Researcher: The binder covers a patch of helices and loops, partly hydrophobic and partly acidic, on an acyl carrier protein from Mycoplasmatota.

The target: MKKLIYDKLRSFTNKSFKDDDDIYSIGIDSLDFVELITDVEEKYKIEITDEELLKVKTVKDVVDLIESKLQK

The starting antibody Fv: VH: EVKLEESGGGLVQPGGSMKLSCVASGFTSSIYAINWVRQSPEKGLEWVAEIVFYSSSTVTYYAESVKGRFTISSDKSKRSVYLQMNNLRAEDTGIYFCSLYESKFLYWGQGTLVTVSS VL: QAVVTQESALTTSPGETVTLTCRSSTGAASTSNNTNWVQEKPDHLFTGLIGGTSNRFPGVPARFSGSLIGDKAALTITGAQTDDEAIYFCALLLYRGIVFGGGTKLTVL

This is the structural model for those sequences.
């Protein structure tokens, strides 16, 4: 899962990034992000609320949020 | 052709409220955002709020300076986005632009003037 | 919090090539797809020039081009015209919201 999310994020930016990088700093915009969220929701039949999205601050937070939804 | 038209600006006293409207047309993407951006002599261009449209959903974001006071909303049937501004302050004075972001292009409306003054 | 820095003012002459730059404190301006350039003319007329760092808006003259130069986004006007005298803003589209530079006032003499 982590690799899939990283590969998708890398498709949006040519900047290197890692888990503890601030999501604001890696060169993606809000449309890039919701494209990732939409793809994941559709592929894995999960729902991510806007309240949950608002808590994301780092690249790791994105990975952790998605993985937590898949374990249910 | 993308077209944006803002309305609803005017003069308001500190502590007052105002609702801005934006009508947007001519865009083609199902994933897009509408932003409110304001301009003042003191701060230049300043992002205020964003509503992102994706799938059957929306998500909204706010600048820290307006959180709790401003609310962005939409009526898709009217191709409209709104900015409800409450508890207005002198520093909220500026020209407010509705901007559409799609496919990496940020399009601009003509702006509507908001003046917060006694 | 990202800070976007632009030259405050530049002067050029008709027919000259001039380059305006945009740097972010986080380095995000150096990505290939998240910078817009917008022109402001009186009275507060904002016209998009470049989106996605290097793509011209429909109808924008070919003398305007966008690129990356090192850690900066750049707007180049090749063969400046007197009506290119304006304020040029760099807009960095972020994960949440937009960060604008302070604008570059371009004078064409």
């Amino acid at each position: 899962m982590k690799k899939l999310i990283y590969d998708k994020l890398r498709s949006f930016t040519n900047k290197s990034f890692k888990d503890d990088d601030d999501i604001y700093s890696i060169g993606i915009d809000s449309l890039d992000f919701v494209e990732l969220i939409t793809d994941v929701e559709e592929k894995y039949k999960i729902e991510i609320t806007d309240e949950e999205l608002l808590k994301v601050k780092t690249v790791k937070d994105v990975v952790d949020l998605i993985e937590s939804k898949l374990q249910k | 052709e993308v077209k944006l038209e803002e309305s609803g600006g005017g003069l308001v006293q500190p502590g007052g409220s105002m609702k801005l409207s934006c009508v947007a047309s001519g865009f083609t993407s199902s994933i897009y955002a509408i932003n409110w951006v304001r301009q003042s002599p003191e701060k230049g261009l300043e992002w205020v709020a964003e509503i992102v449209f994706y799938s059957s959903s929306t998500v909204t974001y706010y600048a820290e300076s307006v959180k709790g006071r401003f609310t962005i909303s939409s009526d898709k049937s009217k191709r409209s986005v709104y900015l409800q501004m409450n508890n207005l302050r002198a520093e909220d004075t500026g020209i407010y632009f509705c901007s559409l972001y799609e496919s990496k292009f940020l399009y601009w409306g003509q702006g509507t003037l908001v003046t917060v003054s006694s | 919090q990202a800070v976007v820095t632009q030259e405050s003012a530049l002067t050029t002459s008709p027919g000259e090539t001039v380059t305006l730059t945009c740097r972010s404190s986080t380095g995000a301006a150096s990505t290939s797809n998240n910078t817009n350039w917008v022109q402001e003319k009186p009275d507060h007329l904002f016209t998009g020039l470049i989106g996605g760092t290097s793509n011209r808006f429909p109808g924008v003259p070919a003398r305007f081009s966008g690129s990356l130069i090192g850690d900066k986004a750049a707007l180049t006007i090749t063969g400046a015209q007197t009506d290119d005298e304006a304020i040029y803003f760099c807009a960095l589209l972020l994960y949440r919201g937009i960060v604008f530079g302070g604008g570059t006032k371009l004078t064409v003499l």

Modeller: Structures and outcomes here all come from a prediction model, with nothing measured. Numbering is sequential along each chain; H: and L: mark heavy and light residues, and target residues have no prefix.

Researcher: H:Y32 grazes L31, and L:L94 in CDR-L3 bonds backbone to backbone with S30. Is H:Y32F/L:L94W expected to enhance or reduce affinity?

Modeller: Expected to reduce it. The tryptophan lies against Y24 without the S30 bond, and the binder shifts, taking H:V59 off D50. The ring may be too bulky.

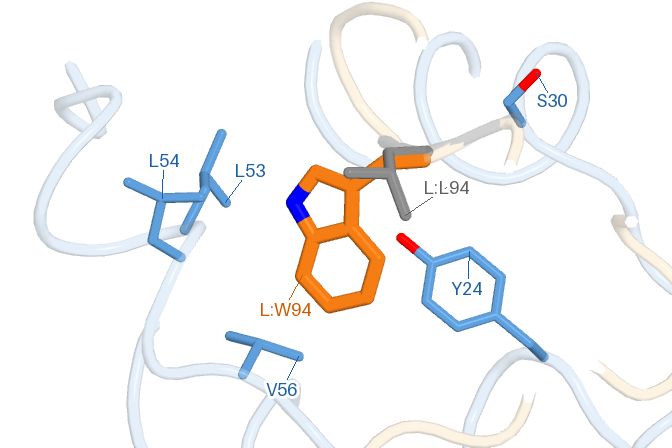
L:L94W near Y24 and S30, with the old binder overlaid on the new pose: old side chain gray, new orange, target blue. Throughout, dashed lines are the polar contacts of just the one model drawn; the discussion ignores those that don't recur across predictions.

Researcher: L:Y95 packs against I23, Y24, I28 and F33 and bonds to I28's backbone. Tell me what L:L94I/L:Y95L does to predicted affinity.

Modeller: Raises it greatly, making this the running best. Isoleucine keeps the S30 bond; leucine still meets I23, Y24 and F33, though not I28. A smaller hydrophobe may fit better, but either edit could be responsible.

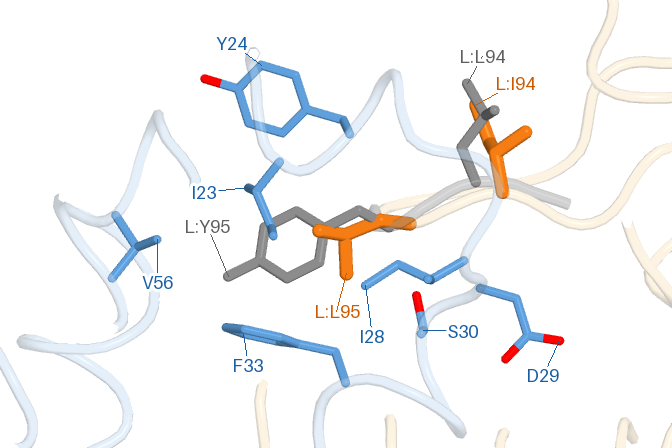
L:L94I/L:Y95L beside I23, Y24, S30 and F33.

Researcher: H:E50 hydrogen-bonds to S30, L:S32 has no steady partner, and L:L95 fills that hydrophobic patch. Is predicted binding diminished in H:E50H/L:S32K/L:L95W?

Modeller: Yes, sharply. Tryptophan reaches further, to V56 and V62, and lysine skims S11 and N14, but histidine loses the S30 bond and the pose moves. Extra contact apparently doesn't compensate.

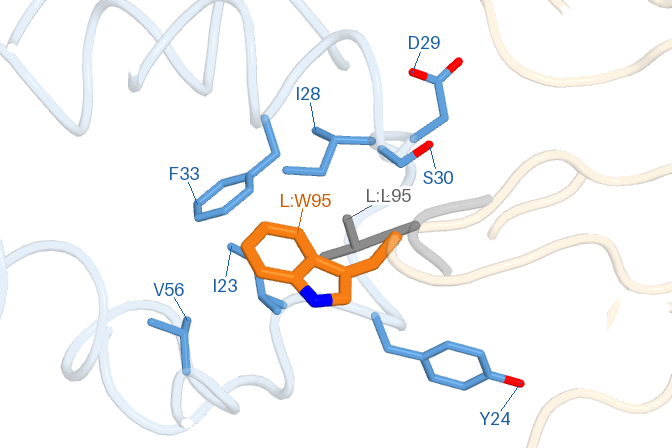
L:L95W among I23, Y24, F33 and V56.

Researcher: L:T31 brushes K15. Is H:E50D/L:T31V, which also shortens S30's partner, expected to enhance or reduce affinity?

Modeller: Expected to reduce it greatly. Neither new residue holds a contact. The binder shifts, and H:K104 loses its salt bridges to D29 and D32. Aspartate is probably too short to reach S30.

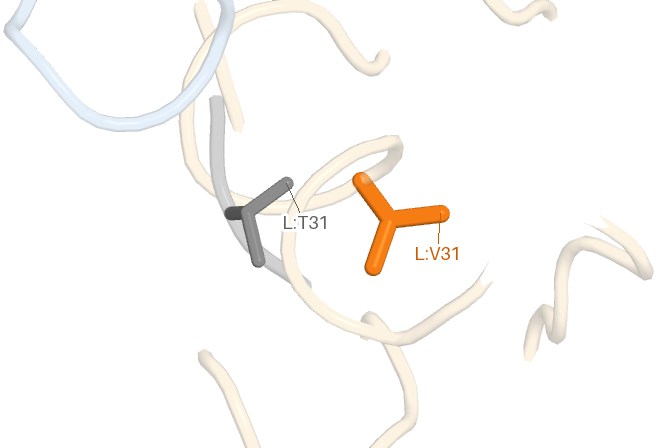
L:T31V, with the old binder overlaid on the new pose and no target residue close enough to draw.

Researcher: H:I31 rests on L31 and E35; H:Y101 covers D29 and L31 and hydrogen-bonds to D29. Tell me what H:I31L/H:Y101L does to predicted affinity.

Modeller: Lowers it. H:L31 trades E35 for V34, and H:L101 keeps only L31. Leucine cannot replace tyrosine's hydrogen bond, a likely cost.

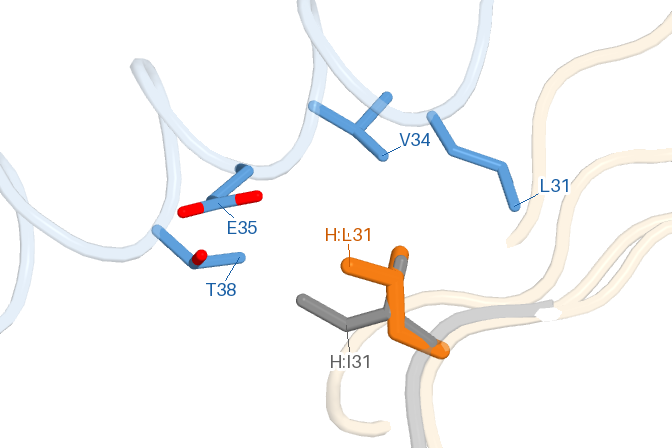
H:I31L near L31, V34 and E35.

Researcher: L:R96 bonds to L53's backbone, L:I94 to S30's, and L:T31 still brushes K15. Is predicted binding diminished in L:T31H/L:I94D/L:R96G?

Modeller: No, it is greatly enhanced, and this becomes the running best. Histidine packs on K15 and pairs backbones with N14. Aspartate and glycine both bond to S30 through the backbone, while L:S32 gains G27's backbone and H:Y54 reaches L53. Glycine may let the loop settle closer, though no edit is isolated.

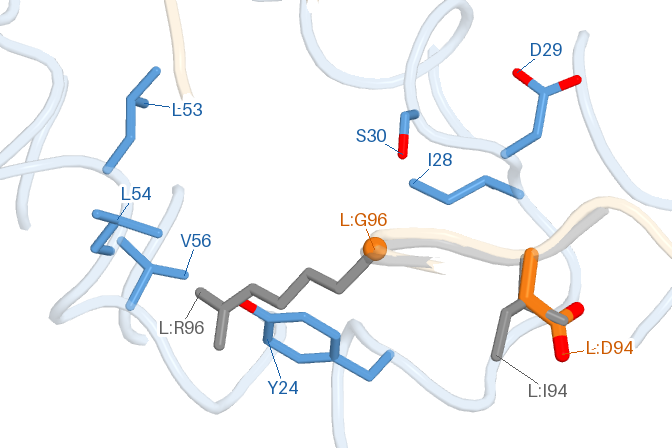
L:I94D/L:R96G near D29, S30 and L53.

Researcher: H:S55 hydrogen-bonds to T38, L:D94 holds S30, and L:L95 now also spans I28 to S30. Is H:S55G/L:D94L/L:L95Y expected to enhance or reduce affinity?

Modeller: Expected to reduce it. Glycine drops T38, leucine loses the S30 bond, and L:N34 lets go of G27 and D29. Tyrosine keeps most of the packing but may displace its neighbours.

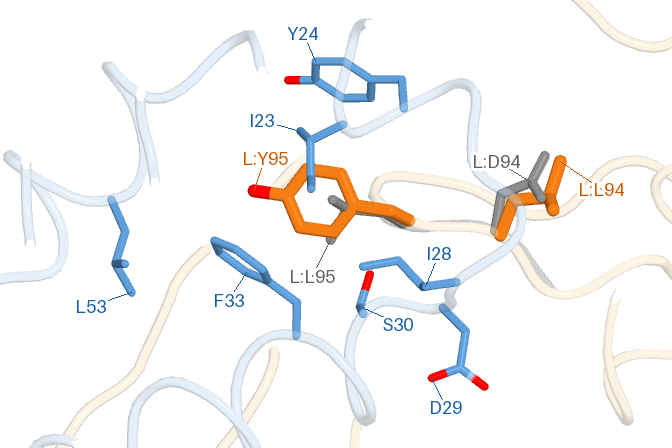
L:D94L/L:L95Y beside Y24, I28, S30 and F33.

Researcher: L:N34 bonds to G27's backbone and lies against D29; H:Y32 grazes L31. Tell me what H:Y32V/L:N34L does to predicted affinity.

Modeller: Lowers it greatly. No reliable pose emerges, so the new contacts are unknown. A nonpolar side chain beside charged D29 is one plausible cause.

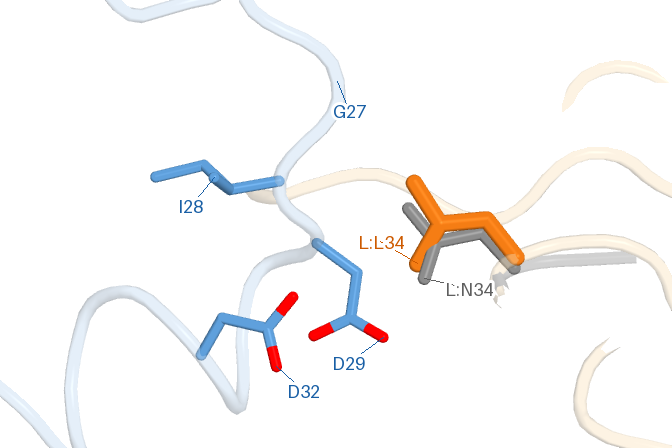
L:N34L overlaid on the earlier pose, near G27, D29 and D32.

Researcher: L:L93 just reaches D29, and L:D94 bonds to S30's backbone. Is predicted binding diminished in L:L93P/L:D94I?

Modeller: No, it is enhanced, giving a new running best. Proline still only skims D29, isoleucine adds backbone bonding to S30, and L:N34 switches its bond from G27 to D29. Stiffening the loop or removing an acid near D29 might help.

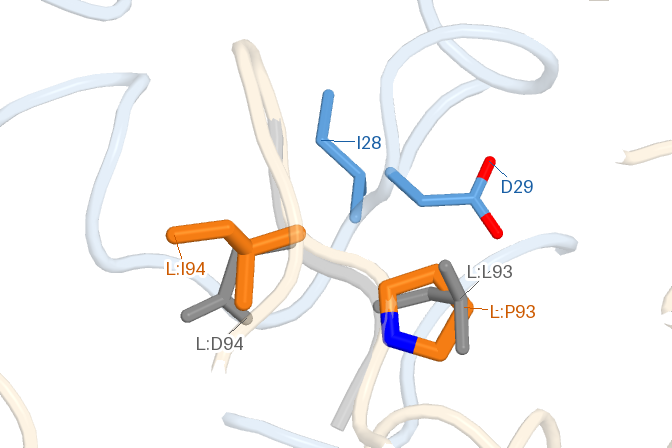
L:L93P/L:D94I beside I28 and D29.

Researcher: H:Y54 packs against V34 and L53, H:K104 pairs with D29 and D32, and L:T26 grazes K15. Is H:Y54K/H:K104R/L:T26I expected to enhance or reduce affinity?

Modeller: Expected to reduce it greatly. Arginine keeps both salt bridges and isoleucine still grazes K15. Lysine retains V34 and gains an E41 salt bridge and a bond to I48's backbone, but leaves L53. Hydrophobic cover may matter more than exposed charge pairing.

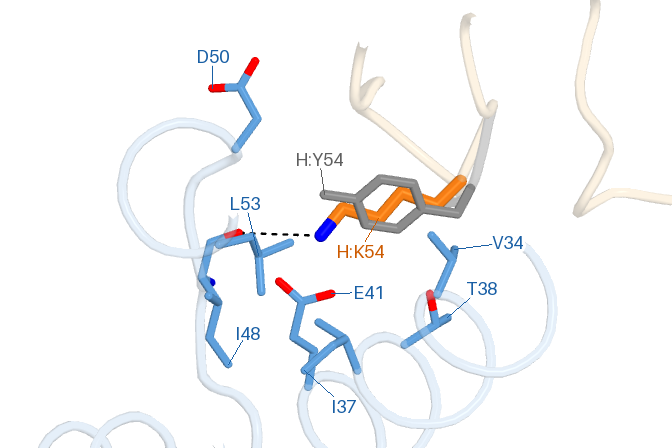
H:Y54K among V34, E41, I48 and L53.

Researcher: L:H31 holds N14 and K15, L:I94 holds S30, and L:L95 occupies the hydrophobic patch. Tell me what L:H31T/L:I94L/L:L95F does to predicted affinity.

Modeller: Lowers it greatly. Threonine keeps the N14 bond and adds one to T13. Leucine loses the backbone-to-backbone bond with S30, phenylalanine stops packing on D29 and S30, and L:S32 loses its G27 bond. The CDR-L3 edits look the likelier cause.

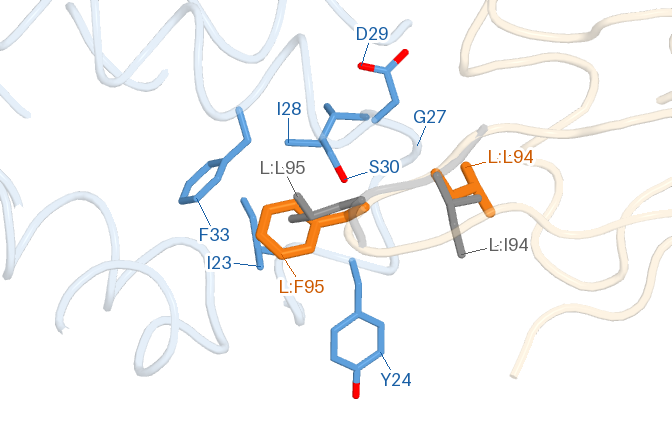
L:I94L/L:L95F near Y24, G27, S30 and F33.

Researcher: H:S55 now only skims T38 and E41, L:N34 bonds to D29, and L:H31 lies on N14 and K15. Is predicted binding diminished in H:S55G/L:H31T/L:N34S?

Modeller: No, it is about the same, so the running best stays. Glycine makes no steady contact, while threonine and serine preserve their predecessors' contacts, suggesting small polar residues suffice there.

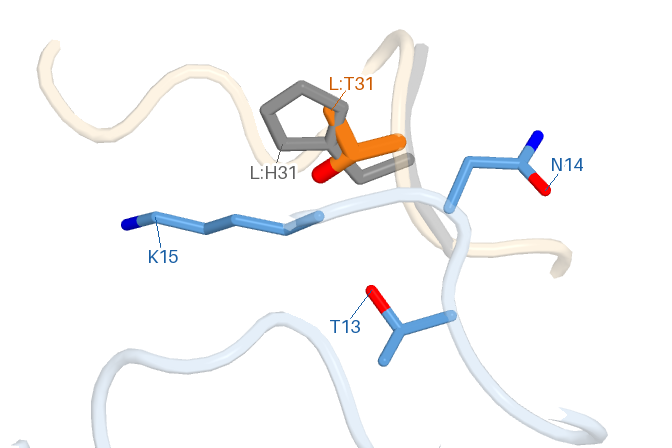
L:H31T beside T13, N14 and K15.

Researcher: L:S32 bonds to G27's backbone, and L:L95 packs from I23 across to F33. Is L:S32I/L:L95F expected to enhance or reduce affinity?

Modeller: Expected to reduce it greatly. Isoleucine finds no partner, phenylalanine no longer packs on I28 to S30, and L:H31 loses its N14 bond. Both loops probably seat less well.

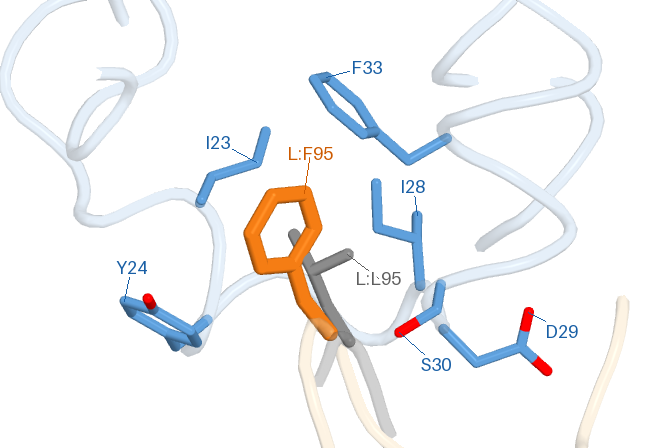
L:L95F among I23, Y24, I28 and F33.

Researcher: H:Y32 lightly touches L31, as H:S55 does T38 and E41. Tell me what H:Y32R/H:S55Q does to predicted affinity.

Modeller: Leaves it about unchanged, and neither edit is kept. Arginine still grazes L31; glutamine packs on T38 and bonds to E42. Such rim contacts may add little.

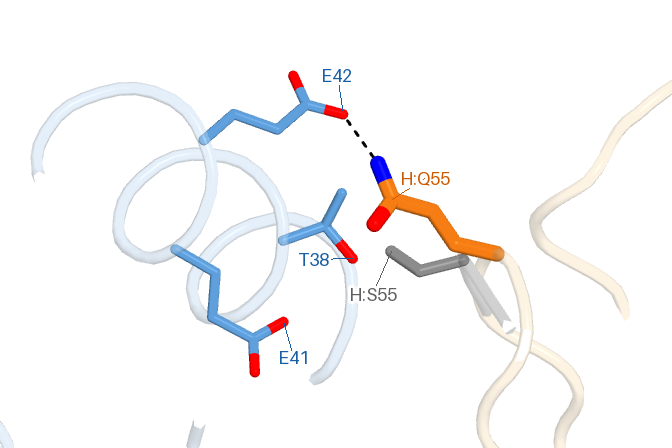
H:S55Q near T38, E41 and E42.

Researcher: H:A33 and H:S103 both brush L31, and L:I94 bonds to S30. Is predicted binding diminished in H:A33Y/H:S103M/L:I94R?

Modeller: Yes, sharply. Tyrosine packs on S30 and L31, and methionine still only brushes L31. Arginine loses the S30 bonds and H:V52 leaves V34, which suggests crowding.

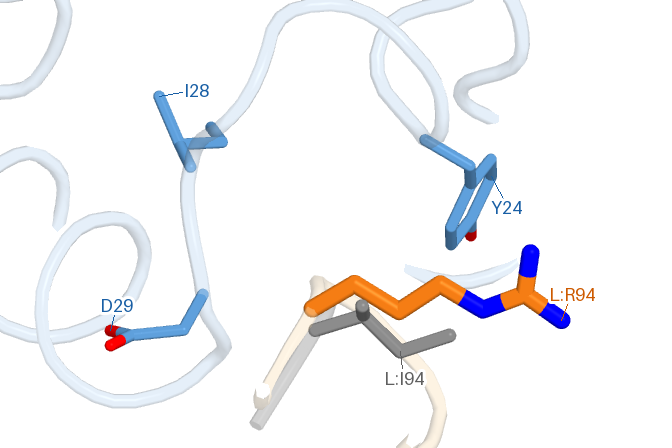
L:I94R near Y24, I28 and D29.

Researcher: Which design is best overall?

Modeller: The one carrying L:T31H/L:L93P/L:L94I/L:Y95L/L:R96G, with the heavy chain unchanged. It has a confident modelled interface and is predicted to bind far better than the start.

Its sequence: VH: EVKLEESGGGLVQPGGSMKLSCVASGFTSSIYAINWVRQSPEKGLEWVAEIVFYSSSTVTYYAESVKGRFTISSDKSKRSVYLQMNNLRAEDTGIYFCSLYESKFLYWGQGTLVTVSS VL: QAVVTQESALTTSPGETVTLTCRSSTGAASHSNNTNWVQEKPDHLFTGLIGGTSNRFPGVPARFSGSLIGDKAALTITGAQTDDEAIYFCALPILGGIVFGGGTKLTVL

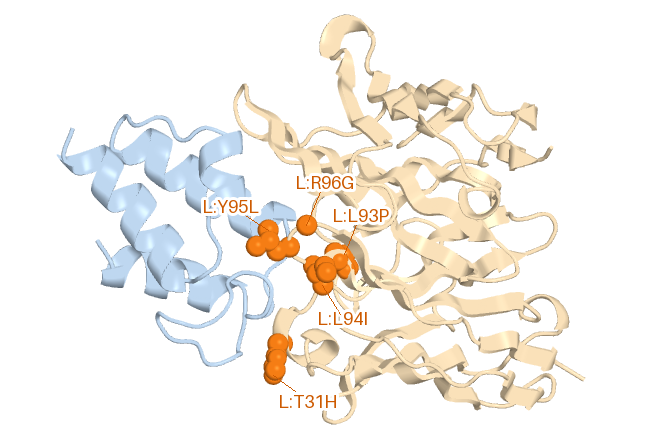
The final complex, target pale blue and binder pale orange, with changed side chains as orange spheres.

Researcher: What does this target want from a binder?

Modeller: The predictions favor a close fit around G27 to S30, though edits came in groups, so individual preferences are inferred. S30 takes backbone bonds from L:I94 and L:G96 and a hydrogen bond from H:E50. The I23, Y24 and F33 patch suits leucine at L:95. D29 and D32 suit a positive charge at H:104, with H:Y101 and a small polar residue at L:34 also bonding to D29. L:S32 meets G27's backbone, and histidine or threonine at L:31 meets N14's. H:I31, H:V52, H:Y54, H:V59 and H:Y61 cover the hydrophobic L31, V34, L53 and L54.

The predictions argue against aromatics at L:95, very large residues at L:94, replacing H:E50, and trading polar contacts near G27 and D29 for hydrophobic side chains.